The starting design is a nanobody that the model cannot place with confidence on its target, a bacterial DUF1499 domain-containing protein.

Target sequence: MVSSGSGAGVEGLGATENKLAPCPNSPNCVSTQSEAKRHAMEPLPYLQTREASKERILSILKGMRRMEIVTLTESTIHVKFRTALWKFVDDVEFLFDDRTRAVHFRSASRVGYYDFGLNRRRMKEISEKYLEAVEN

Starting nanobody: EVQLVESGGGLVQTGDSLRLSCAASGSTFEINVMAWFRQAPGKQRELVARVMLDGSTYYADFAKVRFTISRDTAKQTVYLQMSSLRPEDTAVYYCAVRDEEGGYWGQGTQVTVSS

The two are predicted to dock like this:
């Protein structure tokens, strides 16, 4: 099913020009759009439609602890996670790219330098759960 | 490998001030975050305040008005200035730090505030 694109409205929202922020030079960031291997992760394929893909991502996120939605648009999801003890905040952003039918993401800590693999581990968990829907 | 030595705790009266200090030693890496936590009897350990290497701070709501965190990077020391102390501030106060290898805790210093 092809979803209607009416109302999306953001000029320049193409795969090559529609980007998540680059990762800083610190290890507490991962991104599907980073060229640096220490930050890089693989984007996820769409399900049937952008909306199906987005709903699957949201369903996974809502089952996770200490998650809060910051912004939700037709082609993006921005959530934050707060750690229990130190109260650090990590931002997780998704970009749904219709041109390539890929879900891009970036997960980064707002402060600090080392995250002890937390950002990569979080996105690996989300990716694995998401891919269960693709494989079935 | 990182060792933390707290000092400055004790028994004081309601309304008094105390200054806690914590010196970090043995770190071969830059200490990114220094913090104070506290744990009252029967309660979970909770963040009081943290200060980043760039000087930015975070305070728990109960601490925002009455407590001030600061660090001396040259001495690798973090301070907590506590003012207008109340009996509910009675707790063991723990110094904590993080560097690129991990997080480290001090042994704790007792603060007791009598009415």
């Amino acid at each position: 099913m092809v979803s209607s694109g009416s109302g999306a409205g953001v000029e320049g929202l193409g795969a090559t020009e529609n980007k998540l922020a680059p990762c800083p030079n610190s290890p507490n960031c991962v991104s599907t759009q980073s060229e640096a291997k220490r930050h890089a992760m693989e984007p996820l394929p769409y399900l049937q439609t952008r909306e199906a893909s987005k709903e699957r991502i949201l369903s996974i996120l809502k089952g996770m602890r200490r998650m809060e939605i910051v912004t939700l648009t037709e082609s993006t999801i921005h959530v934050k996670f707060r750690t229990a003890l130190w109260k650090f905040v990590d931002d997780v952003e998704f970009l749904f790219d219709d041109r390539t039918r890929a879900v891009h993401f970036r997960s980064a800590s707002r402060v600090g330098y080392y995250d002890f693999g937390l950002n990569r581990r979080r996105m690996k968990e989300i990716s694995e759960k998401y891919l269960e829907a693709v494989e079935n | 490998e990182v060792q933390l030595v707290e000092s400055g705790g004790g028994l004081v009266q309601t309304g008094d001030s105390l200054r806690l200090s914590c010196a970090a030693s043995g770190s071969t890496f830059e200490i990114n975050v220094m913090a104070w936590f506290r744990q009252a009897p029967g309660k979970q350990r909770e963040l009081v305040a943290r200060v980043m290497l760039d000087g930015s701070t975070y305070y728990a709501d109960f601490a925002k008005v009455r407590f001030t965190i600061s660090r001396d990077t040259a001495k690798q020391t973090v301070y907590l200035q506590m003012s207008s102390l109340r009996p509910e501030d009675t707790a063991v106060y723990y110094c904590a730090v993080r560097d690129e290898e991990g997080g480290y805790w001090g042994q704790g210093t007792q603060v007791t505030v009598s009415s």

Every structure and effect on binding here is computed rather than measured, reflecting how a structure prediction model judges the interface. Residues are numbered sequentially along each chain, not by an antibody scheme. All mutations are in the nanobody, and each trial is compared with the parent sequence, the best design up to that point.

Problem 1. The first trial makes N32→L/R98→T/E101→L in the binding loops CDR1 and CDR3, where the old residues have no reliable contacts. Does a less polar surface help?

Solution. Predicted affinity is lower, and the parent sequence stays. The variant also lacks a dependable placement, so contacts cannot explain the loss.

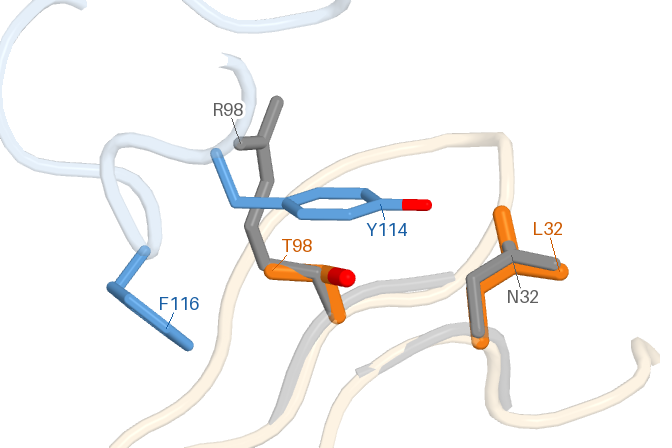
R98→T and N32→L near target Y114 and F116, with the old binder overlaid on the new pose; old side chains are gray, new ones orange and target residues blue. In every panel, a dashed line is a polar contact in that particular model; the discussion ignores those that don't recur across predictions.

Problem 2. What happens with N32→H alone, at a CDR1 position whose partners are still unknown?

Solution. It scores below the parent sequence and is dropped. The binding mode remains uncertain, leaving no structural explanation.

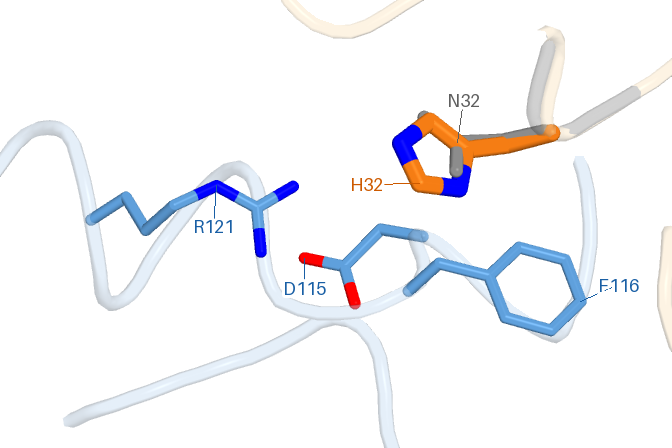
N32→H near target D115, F116 and R121, with the old binder overlaid on the new pose.

Problem 3. D99→Y exchanges a CDR3 acid, also without assignable contacts, for an aromatic ring. How does the design respond?

Solution. The modelled interface improves, and Y99 is carried forward. The nanobody now settles into a defined position, yet the tyrosine makes no consistent contact with the target. Its effect may be indirect, perhaps through the shape of CDR3.

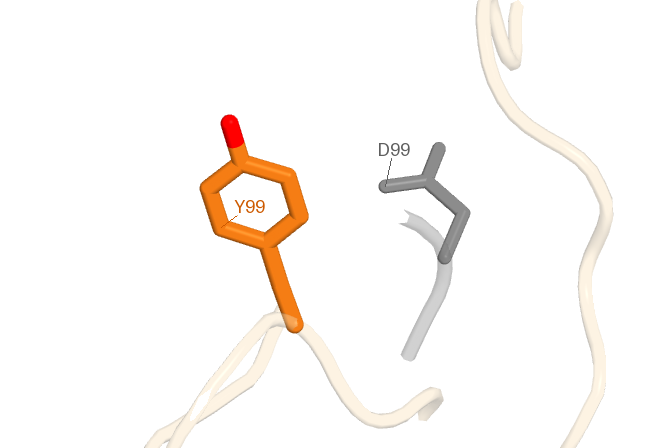
D99→Y, with the old binder overlaid on the new pose and no target residue near enough to draw.

Problem 4. E100 in CDR3 rests against target F116. What does E100→V do?

Solution. Predicted affinity is essentially unchanged, so E100 stays. Valine lies against target Y114 instead, apparently trading one aromatic neighbour for another of similar value.

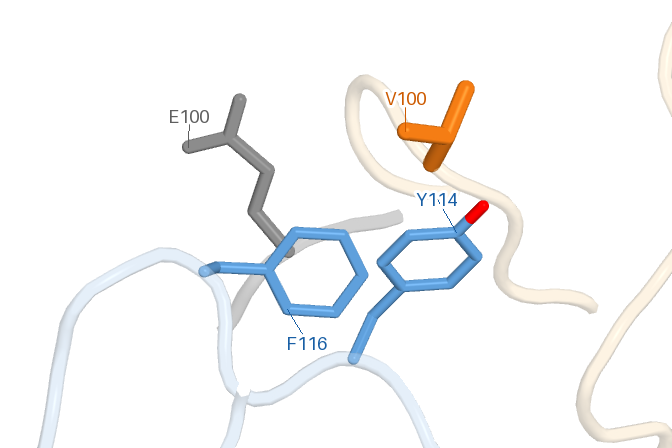
E100→V with target Y114 and F116, the old binder overlaid on the new pose.

Problem 5. E30 in CDR1 grazes target Y114. R50 in CDR2 hydrogen-bonds to the backbone of target W86 and K87 and leans on F88, while R98 in CDR3 meets target W86, F88 and F116. What follows from E30→Y/R50→A/R98→L?

Solution. The predicted loss is large, and the set is discarded. The nanobody no longer has a reliable placement. Removing well-connected arginines is a plausible cause, although this trial cannot separate the mutations.

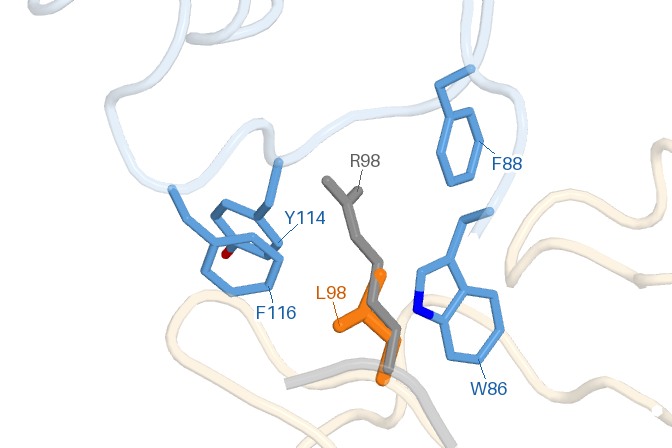
R98→L with target W86, F88, Y114 and F116, the variant overlaid on the earlier pose.

Problem 6. G103 in CDR3 has no lasting contact with the target. What does adding a side chain through G103→E change?

Solution. Predicted affinity rises, and E103 joins the parent sequence. The glutamate lies against target W86 and hydrogen-bonds to it, while the nanobody's E100 shifts from target F116 to Y114. Tryptophan is largely nonpolar but has a ring NH that can donate to a carboxylate, a pairing that may explain the gain.

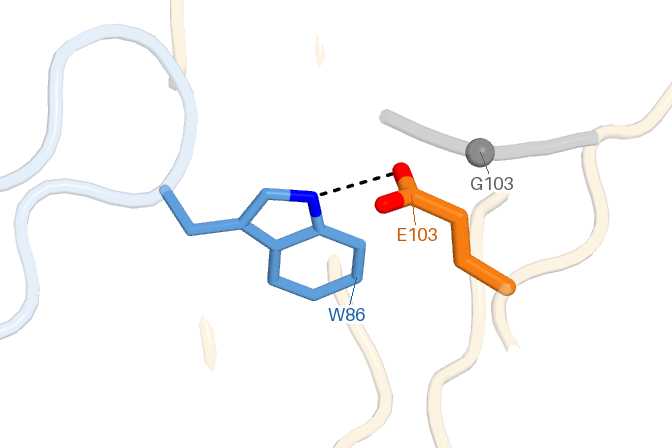
G103→E beside target W86.

Problem 7. Y58 in CDR2 lies against target K87. Does removing its hydroxyl with Y58→F matter?

Solution. The variant scores about level with the parent sequence, which keeps Y58. Phenylalanine makes the same contact, suggesting that the ring does the work here.

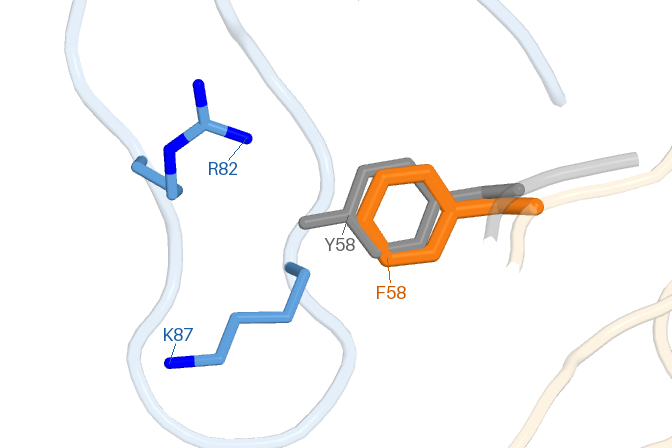
Y58→F with target R82 and K87.

Problem 8. N32 in CDR1 now sits against target Y114. N32→D keeps its shape and adds a negative charge. What is the effect?

Solution. This is a predicted gain, and D32 is kept. Aspartate nestles against target G112 and hydrogen-bonds to the backbone of Y113. A short, strong acceptor probably suits the backbone NH groups of this loop, a role for which the histidine and leucine tried earlier are less well equipped.

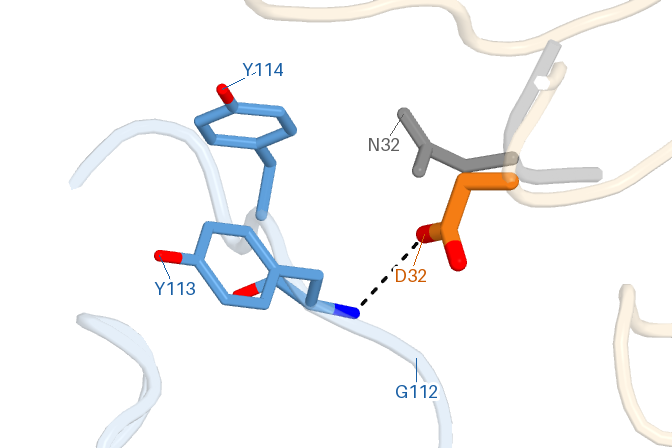
N32→D with target G112, Y113 and Y114.

Problem 9. A35, at the end of CDR1, touches target W86. How does the larger hydrophobic side chain of A35→V fare?

Solution. The modelled interface deteriorates, so alanine remains. Valine still touches W86, but the hydrogen bond from that tryptophan to the nanobody's E103 disappears. The added bulk may nudge the ring out of alignment.

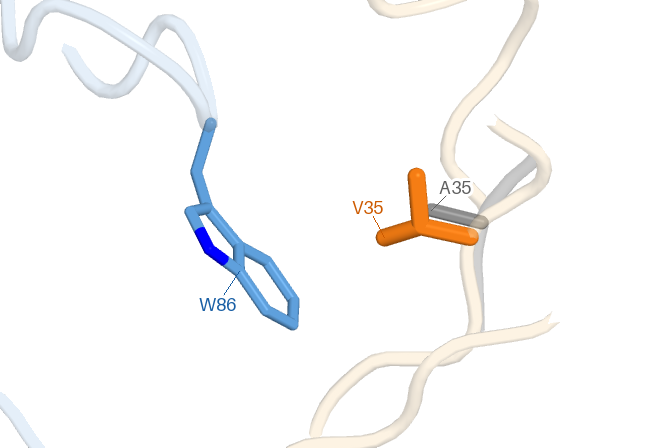
A35→V beside target W86.

Problem 10. R50 hydrogen-bonds to the target backbone at W86 and K87 and rests on F88. What happens when R50→D reverses its charge?

Solution. Predicted affinity falls sharply, and R50 stays. The model can no longer place the nanobody with confidence. Arginine probably donates to backbone carbonyls, whereas aspartate is much shorter and offers no equivalent donor.

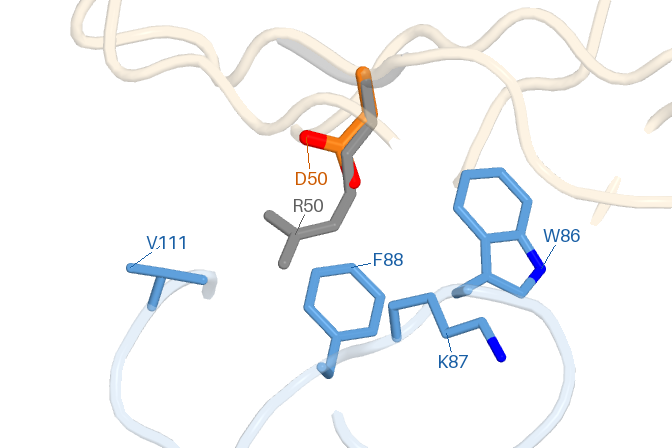
R50→D with target W86, K87, F88 and V111, the variant overlaid on the earlier pose.

Problem 11. F29 in CDR1 has no persistent target contact. In CDR3, E100 lies against target Y114, and E101 only brushes Y114 and F116. What comes of F29→Y/E100→V/E101→R?

Solution. The combination scores above the parent sequence, and all three mutations are carried forward. V100 keeps the contact with Y114, while neither Y29 nor R101 consistently reaches the target. The nanobody's D32 now also touches target Y114 and hydrogen-bonds to its backbone. The loops may have settled more closely, but no single mutation can take the credit; E100→V alone is neutral in the earlier background of trial 4.

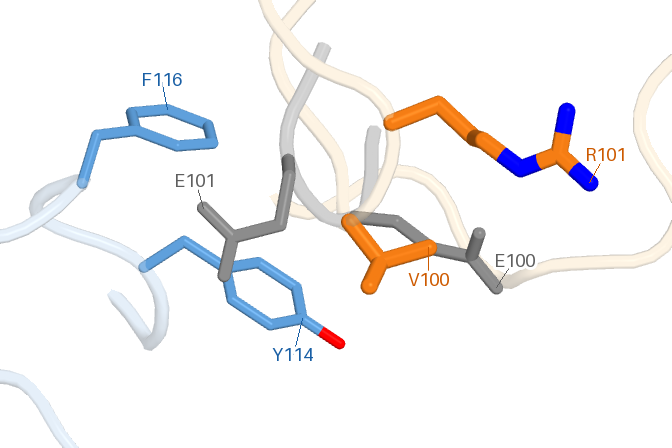
E100→V and E101→R with target Y114 and F116.

Problem 12. R50 engages the backbone of target W86 and K87 as well as F88, Y99 skims target Y114 and F116, and V100 rests on Y114. How does R50→Q/Y99→I/V100→I compare?

Solution. Predicted affinity is much lower, and none of these mutations is kept. The placement becomes uncertain. Glutamine lacks the reach and charge of arginine, which makes it a suspect, though the CDR3 mutations may contribute.

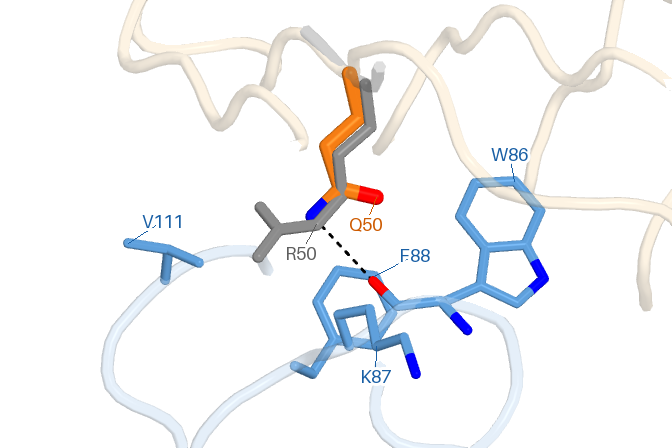
R50→Q with target W86, K87, F88 and V111.

Problem 13. Y99 makes only glancing contact with target Y114 and F116. What does shrinking it with Y99→S do?

Solution. The result is a predicted loss, so tyrosine stays. Serine brushes the same residues, and the nanobody's R98 even gains a hydrogen bond to the backbone of target Y114. The contacts do not explain the result. Since tyrosine outperforms both aspartate and serine, its ring may help support the loop's shape.

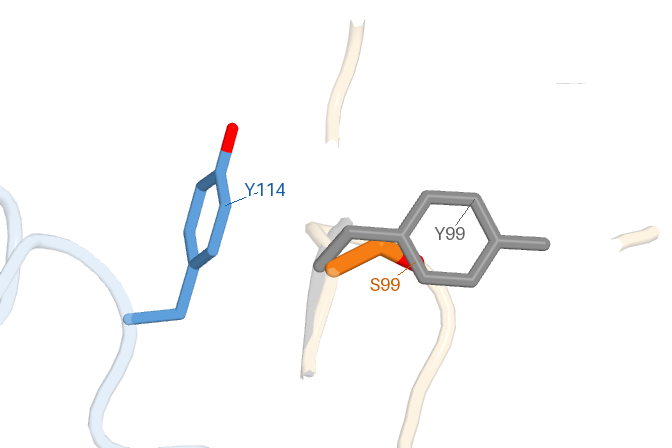
Y99→S near target Y114.

Problem 14. R50→W puts a large aromatic group where arginine meets target F88 and the backbone of W86 and K87. How does the exchange turn out?

Solution. Predicted affinity falls, and the parent sequence is retained. Tryptophan hydrogen-bonds to the backbone of target W86 and contacts F88 and V111, but the bond to K87 is gone. The nanobody's M52 gains contact with target G112, while its L47 loses target W86. The new packing apparently does not make up for what is lost.

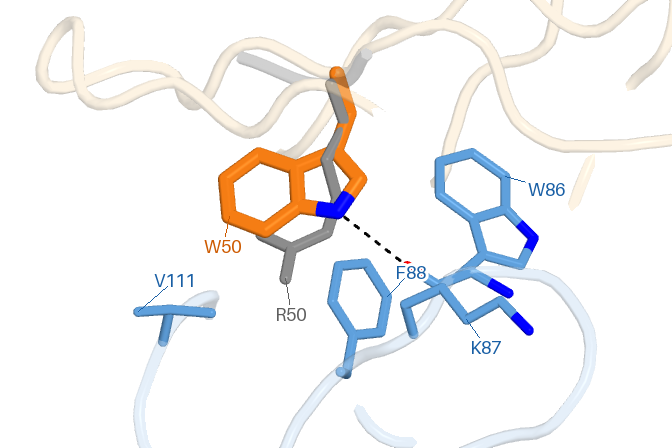
R50→W with target W86, K87, F88 and V111.

Problem 15. R50→L replaces the same arginine, with the same target partners, by a purely aliphatic side chain. What is the outcome?

Solution. The variant scores far below the parent sequence and is set aside. Leucine still touches target F88 but makes no hydrogen bonds. The nanobody's L47, M52 and Y58 also lose their contacts with target W86, F88 and K87, respectively. Backbone bonding from position 50 seems to seat this whole region, which would explain why tryptophan, still a donor, costs less than leucine or aspartate.

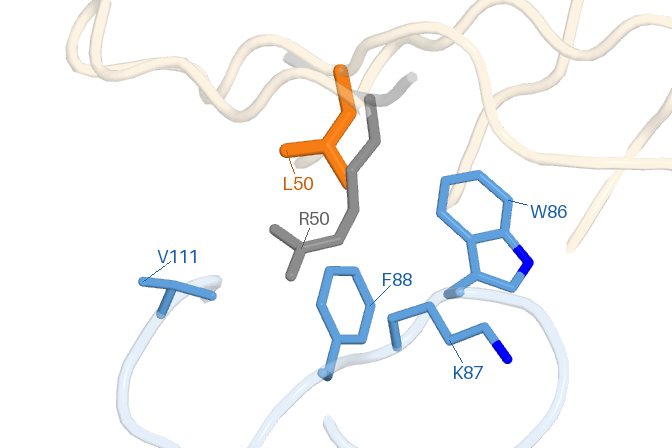
R50→L with target W86, K87, F88 and V111.

Problem 16. V97 in CDR3 is only just within reach of target W86. What does the bigger side chain of V97→F bring?

Solution. It brings a predicted loss, and V97 remains. Phenylalanine's contact with W86 is equally marginal. The contacts show no clear cause, though the ring may be awkward to accommodate at the base of the loop.

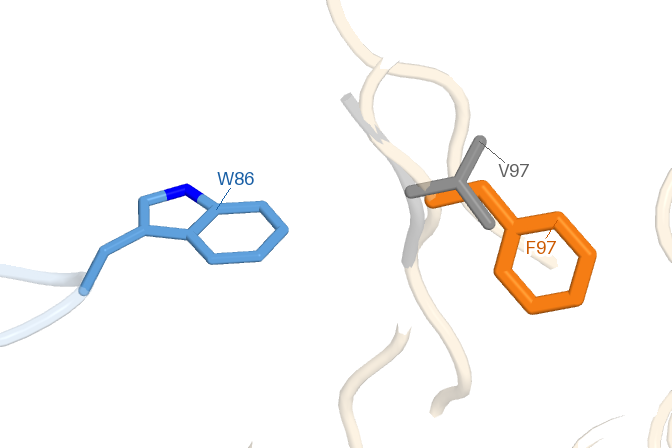
V97→F near target W86.

Problem 17. A35 sits against target W86. What happens with A35→L, whose side chain is longer and more flexible than valine?

Solution. The modelled interface deteriorates severely, and alanine is kept. Leucine touches target W86, as the nanobody's W105 now does, and its R98 gains a hydrogen bond to the backbone of target Y114. However, W86 loses its contact with the nanobody's L47 and its hydrogen bond to E103. The penalty grows from valine to leucine, suggesting that bulk here crowds the tryptophan out of its preferred position.

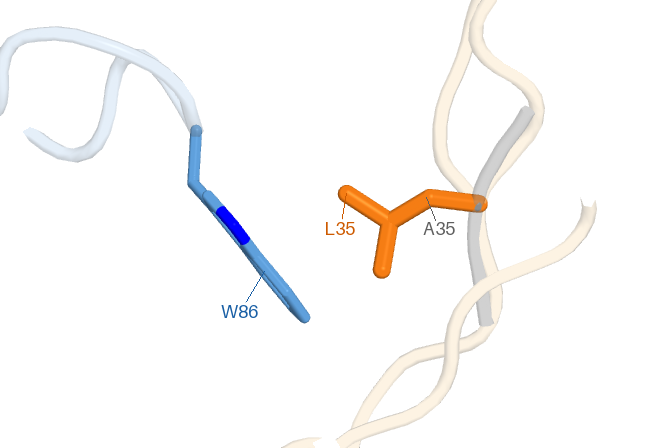
A35→L beside target W86.

The best design is the one from trial 11, which differs from the start by F29→Y/N32→D/D99→Y/E100→V/E101→R/G103→E. Its predicted affinity is far higher than that of the starting nanobody, and its interface is modelled with confidence.

Final nanobody: EVQLVESGGGLVQTGDSLRLSCAASGSTYEIDVMAWFRQAPGKQRELVARVMLDGSTYYADFAKVRFTISRDTAKQTVYLQMSSLRPEDTAVYYCAVRYVRGEYWGQGTQVTVSS

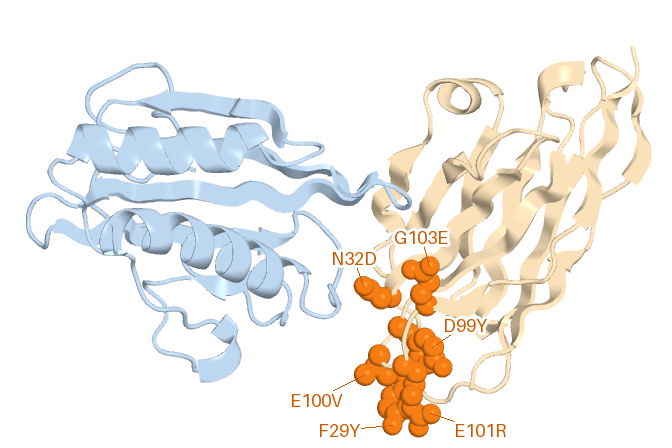
The final complex, with the target pale blue, the nanobody pale orange and side chains that differ from the start as orange spheres.

The predictions favor a binder built around target W86 and its neighbours L85, K87 and F88. The nanobody surrounds that tryptophan with V33, A35, A96 and R98, together with framework F37 and L47, and E103 supplies a hydrogen-bond acceptor. Position 35 does best when small. Position 50 calls for arginine, a long donor that reaches the target backbone at W86 and K87 while lying against F88. Around this core, the nanobody's F37 and W105 cover target L85, its M52 meets target F88 and V111, and either tyrosine or phenylalanine at position 58 serves against target K87.

Along the target loop from G112 to F116, the predictions favor aspartate at nanobody position 32, bonded to the backbone of target Y113 and Y114. The nanobody's R98 and V100 lie against target F116 and Y114, respectively, though position 100 shows no clear preference between valine and glutamate. Tyrosine is preferred at position 99 despite having little direct contact. The changes to avoid, by these predictions, are replacing R50, enlarging A35, putting phenylalanine at 97 and using a small polar residue at 99.